A minibinder against the Holliday junction resolvase RuvX

The target is RuvX from an unclassified Spiroplasma: MKYLGLDVGSKTIGLAIGQGIISLSKTTINFPEYNFSQAINLVLQFIKQENPDIIIVGHPLNMNGTKSTTTIMVEDFVLQLKTKTNCEIILWDERLTSRSANQIMLTANVSRKKRKMNKDKLAAQLILQNYFDYLQHLAKAKKDK

The starting design is a 63-residue minibinder: NRALDRAYDRVKRYYDRNPDKVSDEFRKYFLALDRNYHDPDSDESFDELLVSLLQKVYYLERQ

Computed backbone of the complex, before any changes:
């Protein structure tokens, strides 16, 4: 099973890949701000190259669970992407990932400049890794019962 | 660099203590990390491998 992780922004999309255990950051796609037609075409090229089965898209809810303008933007992007691919697409709650990301990058001493330059693909990697760890947690809980 | 060495050492210690328990993905990526750490001319994504493996180690150590 091959996974693609997306962190969708207004002018960039971070990409990560993995097979269900370890996620790796892959690249950042740049496009004119809010030009999601172009963004979708670029993502479709990457889907063609990587042949993922499942796409995990960060779902940027407010901390209280309400939707922001960013949340609606991402949901609209996913609706459009769904019309153009047969991949399963899952929106994944980002509220649990950002704190762990900062802790890990500080431990690894990733410079502030590198963190800013790589922010989107690192965010995608963390979204996808959080999803994998959730799946692993579920699998362990079933076996322990 | 010192923090990088500590982060690498943490991943390596986990691998060395759990050689039969780690997934094939973890093993594959750890061996790539280890190769890049000991051969600075190796041009793999060392920082990306380190972040990914360290994140997985944090998760596994909490289980």
């Amino acid at each position: 099973m091959k996974y693609l992780g997306l962190d969708v922004g207004s002018k960039t999309i971070g990409l990560a890949i993995g097979q269900g255990i370890i996620s790796l950051s892959k690249t950042t796609i740049n496009f004119p701000e809010y030009n999601f037609s172009q963004a979708i075409n670029l993502v479709l090229q990457f889907i063609k190259q990587e042949n993922p089965d499942i796409i995990i898209v960060g779902h940027p809810l407010n901390m209280n669970g309400t939707k922001s303008t960013t949340t609606i933007m991402v949901e609209d992007f996913v609706l459009q992407l769904k019309t153009k691919t047969n991949c399963e697409i899952i929106l994944w709650d980002e509220r649990l990932t950002s704190r762990s990301a900062n802790q890990i990058m500080l431990t690894a001493n990733v410079s502030r400049k590198k963190r800013k330059m790589n922010k989107d693909k690192l965010a995608a990697q963390l979204i996808l890794q959080n999803y994998f760890d959730y799946l692993q947690h579920l699998a362990k809980a079933k076996k322990d019962k | 660099n010192r923090a990088l060495d500590r982060a690498y050492d943490r991943v390596k210690r986990y691998y060395d203590r759990n050689p039969d328990k780690v997934s094939d993905e973890f093993r594959k990526y750890f061996l790539a990390l280890d190769r890049n750490y000991h051969d600075p001319d190796s041009d793999e994504s060392f920082d990306e491998l380190l972040v990914s493996l360290l994140q997985k180690v944090y998760y596994l150590e909490r289980q």

The site comprises a target loop and strand running through I21, I22, S23 and L24, and a helical surface bearing I104, K121, Q125, Q129, D133 and Q136. The binder lays helix 3 across the site, while helix 2 meets the loop. All structures, and all verdicts on whether a swap helps, harms or leaves binding unchanged, come from computation rather than measurement. Each trial is compared with the baseline, the best design up to that point.

Trial 1, A7L/D47F, is predicted to improve binding. In helix 1, A7 only grazes target T107, whereas leucine rests against T107 and A108. In helix 3, D47 trades a salt bridge with target K114 for phenylalanine packing on M105, N118 and L122. The pose shifts, bringing binder A3 and L4 onto target A108 and costing Q55 its hydrogen bond to target Q125. Added nonpolar burial probably outweighs the lost polar contacts, though the swaps share the credit. Both enter the baseline.

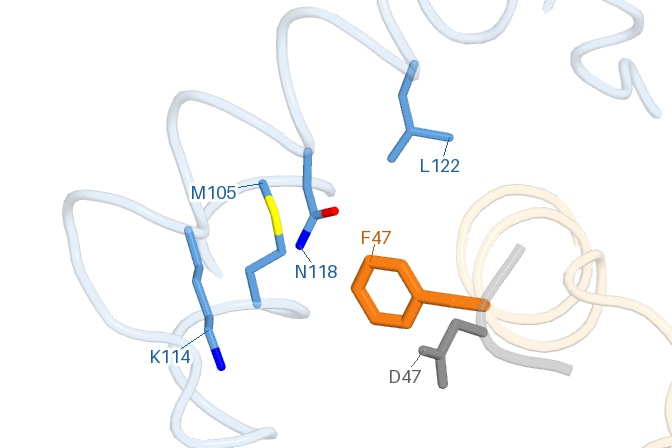
D47F beside target M105, K114, N118 and L122, with the old side chain gray, the new one orange and target residues blue. The close-ups each come from a single predicted structure, whose polar contacts are dashed; the description keeps to bonds found in a majority of the models.

In trial 2, E25A/F47Y, predicted affinity decreases sharply, and no reliable complex emerges. E25, in helix 2, lies along target Q19, I21 and I22 and hydrogen-bonds to their backbone, which alanine's side chain cannot do. Tyrosine would bring a hydroxyl to the largely nonpolar patch under F47. Either change could be responsible, and the baseline stands.

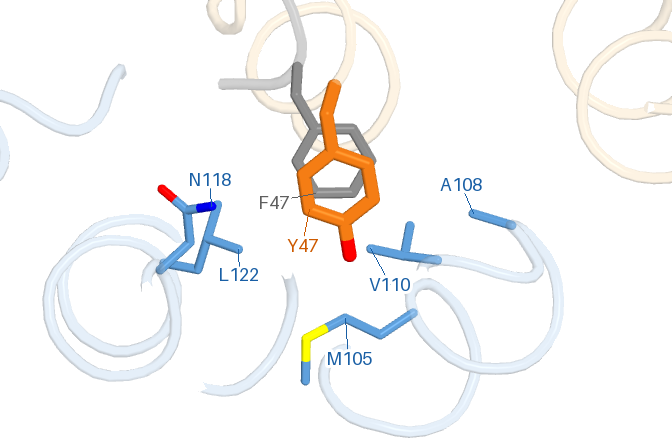
F47Y with target M105, A108, V110, N118 and L122.

Trial 3, E25A/E48Q, is predicted to impair binding, and the binder's placement is again uncertain. Glutamine keeps the length of E48, in helix 3, but lacks the charge for its salt bridge to target K121. The recurrence of E25A casts suspicion on the missing bonds to the target loop, without proving the point. Neither swap is kept.

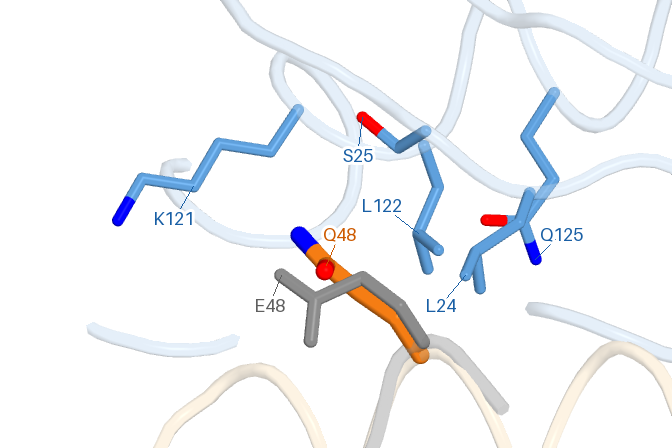
E48Q with target L24, S25, K121, L122 and Q125.

With A3I/E25V in trial 4, predicted affinity decreases steeply, leaving no dependable pose. Isoleucine adds bulk where A3, in helix 1, already meets target A108. Valine offers nonpolar surface to the target's loop isoleucines but cannot accept hydrogen bonds from their backbone, suggesting that greasiness is no substitute for the E25 carboxylate. The pair is discarded.

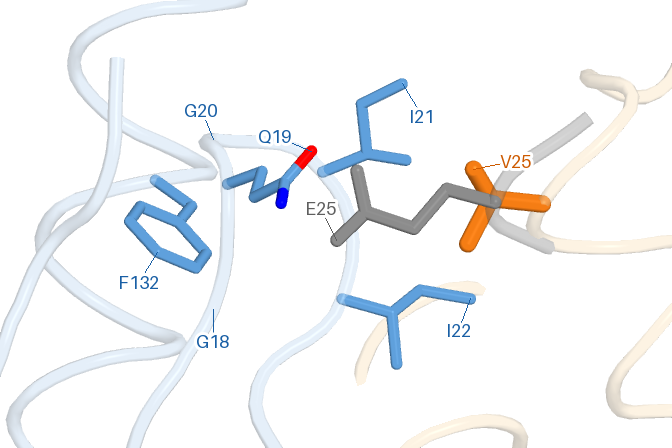
E25V with target G18, Q19, G20, I21, I22 and F132.

Trial 5, F47D/S52T, is predicted to impair binding severely, and the model cannot place the binder with confidence. Restoring aspartate removes the ring from target M105, N118 and L122. S52, midway along helix 3, hydrogen-bonds to the backbone of target S23 and to Q125 and Q129. Threonine keeps the hydroxyl, but its extra methyl may crowd this junction. The baseline is unchanged.

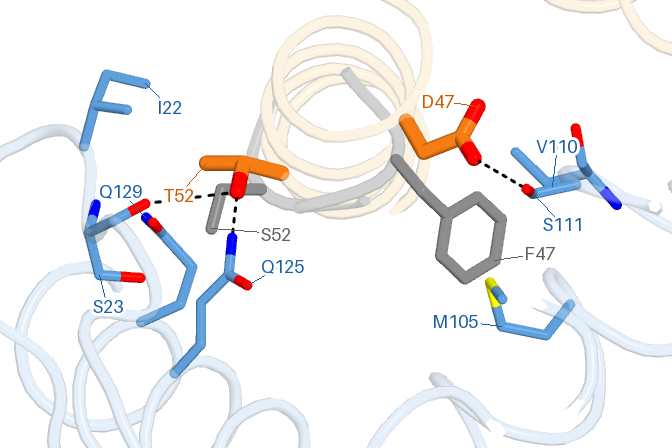
S52T and F47D with target I22, S23, M105, V110, S111, Q125 and Q129.

For trial 6, S52Y/L54V, predicted affinity decreases greatly, with no trustworthy arrangement of the chains. Tyrosine would carry its hydroxyl far beyond the partners of S52 and probably needs more room than is available. Valine shortens the side chain that meets target I104 and is less suited to a helix. Both are dropped.

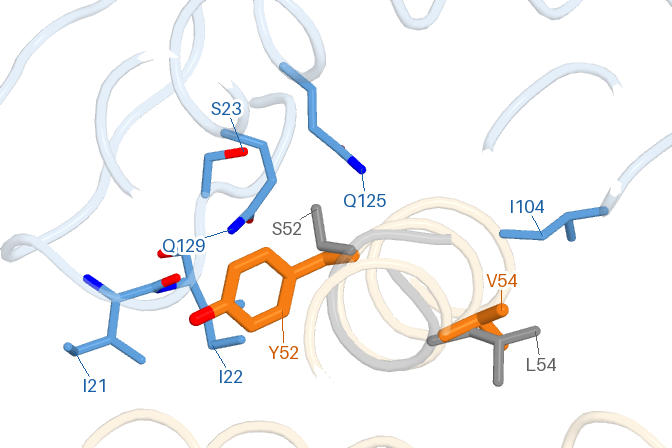
S52Y and L54V, laid onto the baseline pose, with target I21, I22, S23, I104, Q125 and Q129.

Trial 7, A32L/Y59F, is predicted to improve binding. Position 32, in helix 2, makes no lasting target contact with either side chain. Near the end of helix 3, F59 keeps the tyrosine's packing on target D133, Q136 and H137 while giving up a hydrogen bond to the H137 backbone. The hydroxyl thus appears dispensable, but the contacts do not explain the gain. Both swaps are carried forward.

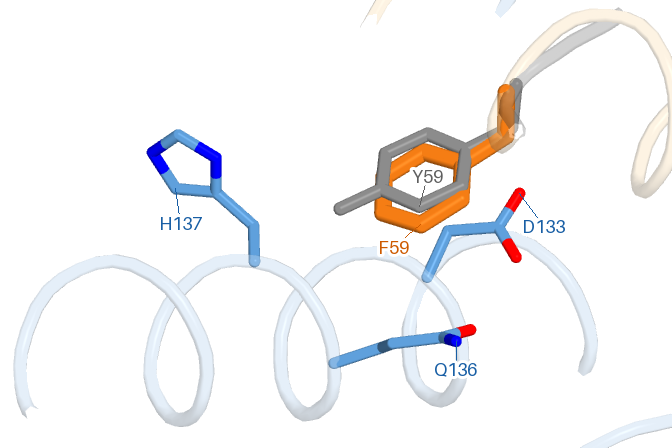
Y59F with target D133, Q136 and H137.

In trial 8, L4R/Q55L, predicted affinity decreases substantially. Arginine loses the contact that L4 makes with target A108. In helix 3, leucine still lies against target Q129 but cannot reproduce the hydrogen bonds from Q55 to N130 and D133, plausibly a poor trade on so polar a surface. Binder E25 also lets go of target Q19, and F47 of target N118. The baseline stays.

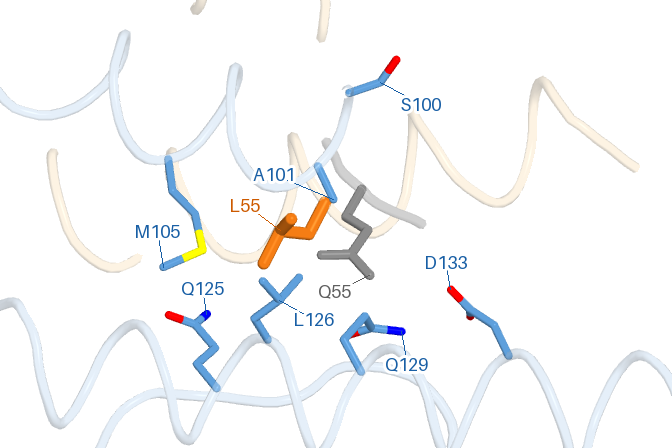
Q55L with target S100, A101, M105, Q125, L126, Q129 and D133.

Trial 9, E25D/K56L, is predicted to impair binding heavily, and no convincing complex forms. Aspartate keeps the charge of E25 but may fall short of the target loop's backbone. K56, in helix 3, lays its hydrocarbon stem on target I21 and I22 while its amine pairs with D133 and hydrogen-bonds to Q136. Leucine could imitate only the stem. Neither swap is retained.

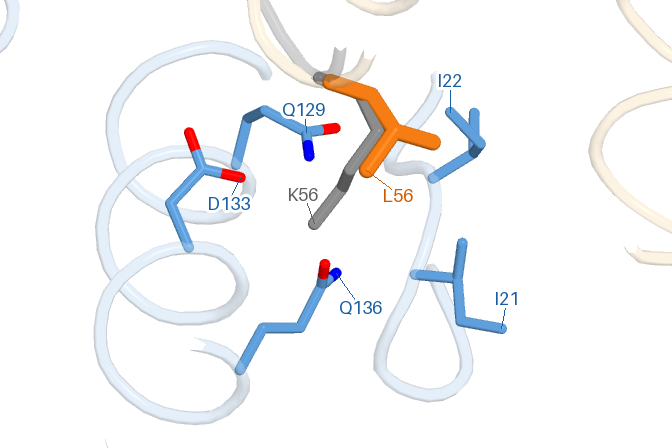
K56L with target I21, I22, Q129, D133 and Q136.

Predicted affinity decreases sharply in trial 10, S23L/E48D, and the pose is left unresolved. Binder S23, in the loop before helix 2, only brushes target I21, so leucine might disturb the binder's own turn. Aspartate shortens the side chain that rests on target L122 and favors a helix less than glutamate does. The causes cannot be separated, and both swaps are set aside.

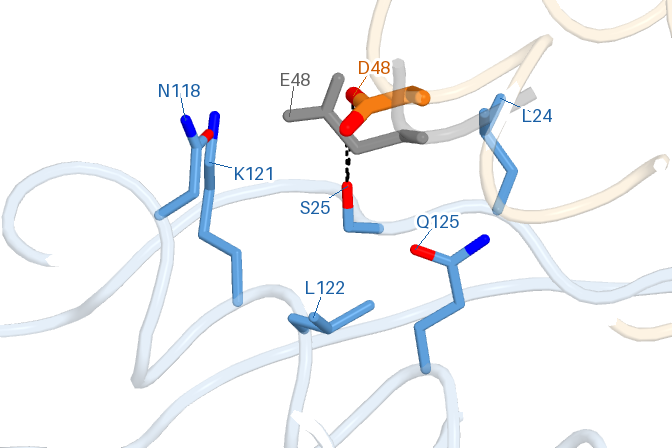
E48D with target L24, S25, N118, K121, L122 and Q125.

Trial 11, F26E alone, is predicted to impair binding severely. F26, in helix 2, scarcely reaches target I22, whereas glutamate packs against I21 and I22. That extra contact puts a charge beside nonpolar side chains, and neighboring E25 loses its hold on target Q19 and its packing on I22. The ring may also support the binder's own fold, so more contact need not mean a better fit. F26 stays.

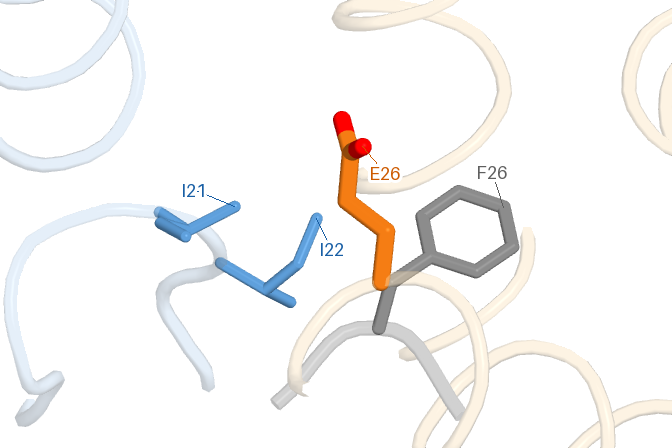
F26E with target I21 and I22.

With F59Q/L60N in trial 12, predicted affinity decreases greatly. Glutamine only skims target D133 and Q136 and leaves H137, while asparagine loses the faint touch of L60 on Q136. Binder S52 also loses its hydrogen bond to target Q129. A broad ring probably covers this helical surface better than a flexible amide, though asparagine may also fray the end of helix 3. The pair is rejected.

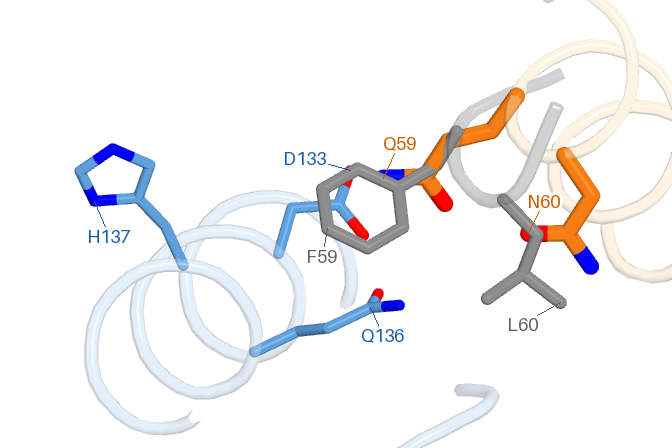
F59Q and L60N with target D133, Q136 and H137.

Trial 13, F47H/L49E, is predicted to impair binding strongly, and yields no reliable pose. Histidine is smaller and more polar than the phenylalanine lying on target I104, M105, N118 and L122. Glutamate puts a charge where L49, in helix 3, meets target L24. Each plausibly spoils a nonpolar contact, and the baseline holds.

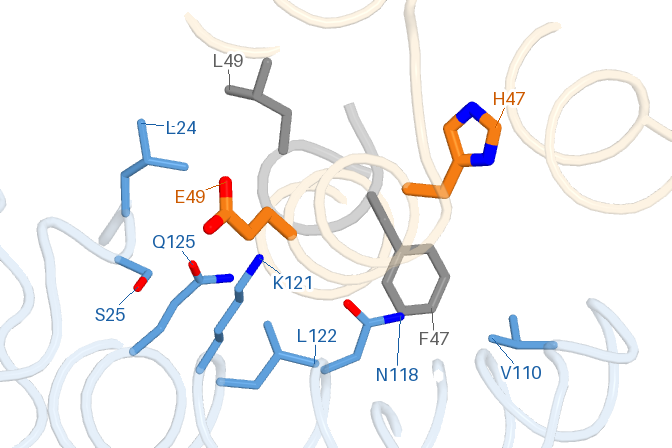
F47H and L49E, laid onto the baseline pose, with target L24, S25, V110, N118, K121, L122 and Q125.

In trial 14, E48K alone, predicted affinity increases. Lysine gives up the packing on target L122 but keeps the hydrogen bond from its own backbone to Q125. Meanwhile binder E44 forms a salt bridge with target K121. An acid is evidently unnecessary at position 48, and reversing the charge may free E44 to engage that lysine. K48 joins the baseline.

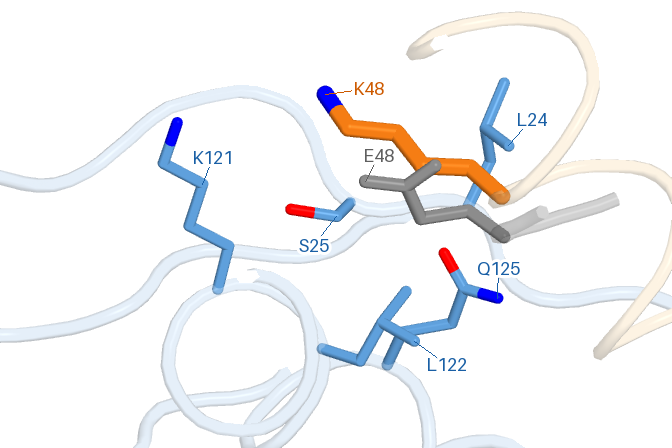
E48K with target L24, S25, K121, L122 and Q125.

Trial 15, L4R/Y58I, is predicted to improve binding. L4, by now resting on target R112, gives way to an arginine with no persistent contact. In helix 3, isoleucine only grazes target I104, against which Y58 packs. These diminished contacts do not account for the gain. Since R4 is tolerated here, Q55L becomes the likelier cause of the decline in trial 8. Both swaps are adopted.

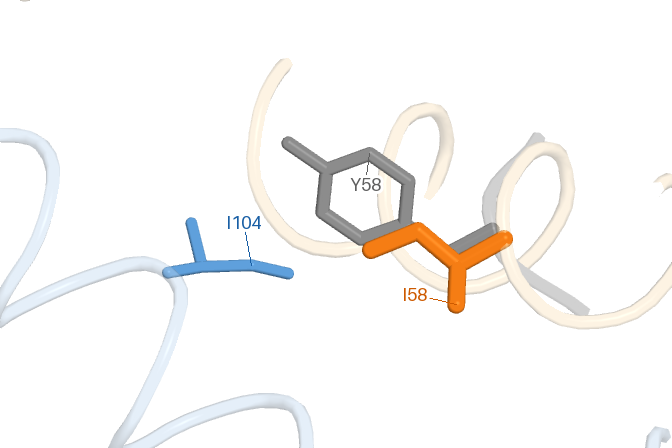
Y58I with target I104.

Trial 16 applies F26E to the updated baseline, and predicted affinity decreases. Glutamate again settles against target I21 and I22. This time the losses lie in helix 3, where S52 and Q55 give up hydrogen bonds to target Q129 and N130, respectively. Setbacks in both backgrounds suggest that the phenylalanine helps position the binder's contact residues, and it is retained.

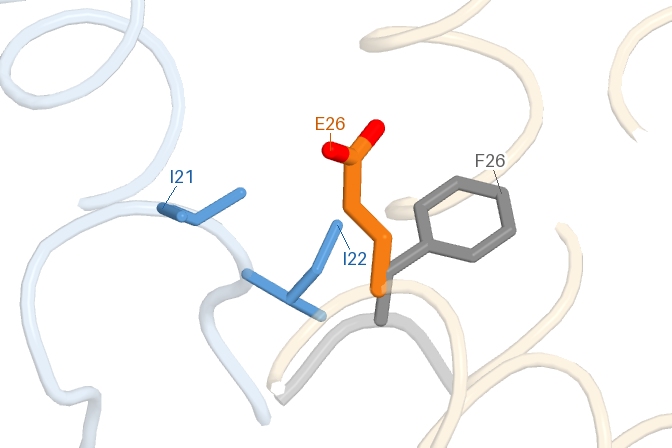
F26E on the updated baseline, with target I21 and I22.

Trial 17, R4L/L60I, is predicted to impair binding. The restored leucine makes only glancing contact with target A108, and isoleucine, like L60, just brushes target Q136. Binder F26 and V51 gain packing on target I22 and L122, but S52 loses its hydrogen bond to target Q129, and Q55 those to N130 and D133. The weakened polar network may explain the result. Neither swap is kept.

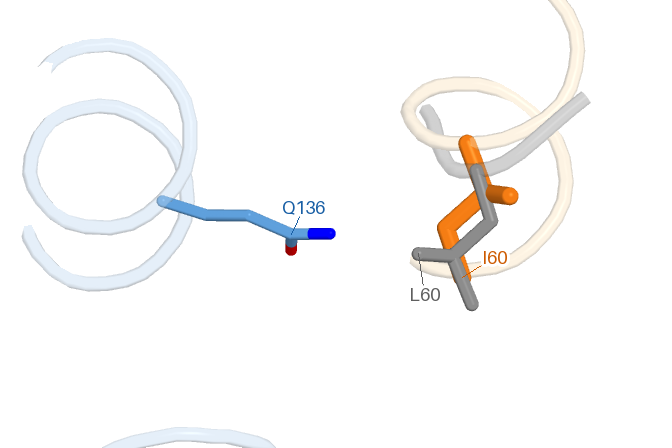
L60I with target Q136.

For trial 18, L7F/L49Q, predicted affinity decreases steeply, and the binder finds no well-defined position. Phenylalanine may be too bulky where L7 fits against target T107 and A108. Glutamine, though uncharged, brings a polar group to target L24, echoing L49E in trial 13. The baseline keeps both leucines.

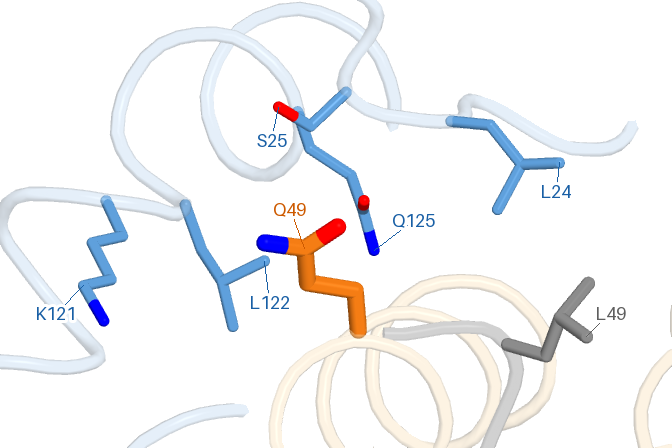
L49Q, laid onto the baseline pose, with target L24, S25, K121, L122 and Q125.

Trial 19, S52R alone, is predicted to impair binding severely, with no credible complex. Arginine can donate hydrogen bonds but is probably far too long for the space between target S23, Q125 and Q129. This isolated swap supports the idea that crowding also hurt the threonine and tyrosine variants. S52 remains.

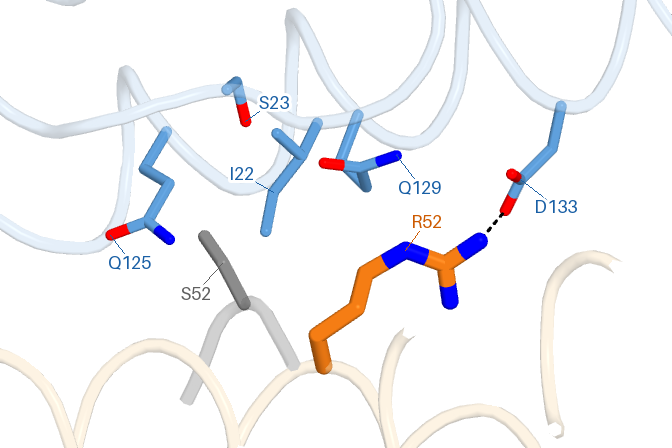
S52R with target I22, S23, Q125, Q129 and D133.

The best design is the baseline set in trial 15. It carries L4R/A7L/A32L/D47F/E48K/Y58I/Y59F, has a confidently modelled interface, and is predicted to bind far better than the start.

Its sequence is: NRARDRLYDRVKRYYDRNPDKVSDEFRKYFLLLDRNYHDPDSDESFFKLLVSLLQKVIFLERQ

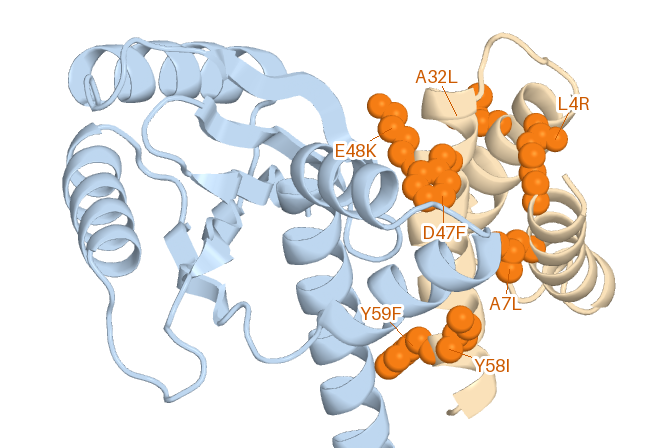
The whole final complex, with the target pale blue, the binder pale orange and side chains that differ from the start as orange spheres.

Against this target, the predictions favor a polar center flanked by nonpolar packing, although many positions were changed only in pairs. The center calls for a small serine at binder position 52, bonding to target S23, Q125 and Q129, a glutamine at 55 for target N130 and D133, and a lysine at 56 spanning the loop isoleucines and D133. Glutamate at 25 holds the target loop's backbone. Around these, the preferred side chains are leucine at 7 for target T107 and A108, phenylalanine at 47 for M105 and L122, leucine at 49 for L24, and phenylalanine at 59 for D133, Q136 and H137. Lysine is favored over glutamate at 48, and F26 is worth keeping despite its slight contact.

The predictions argue against enlarging S52, shortening E25, making Q55 or K56 purely hydrophobic, and placing polar or charged side chains at 26, 47 or 49, or in place of the ring at 59.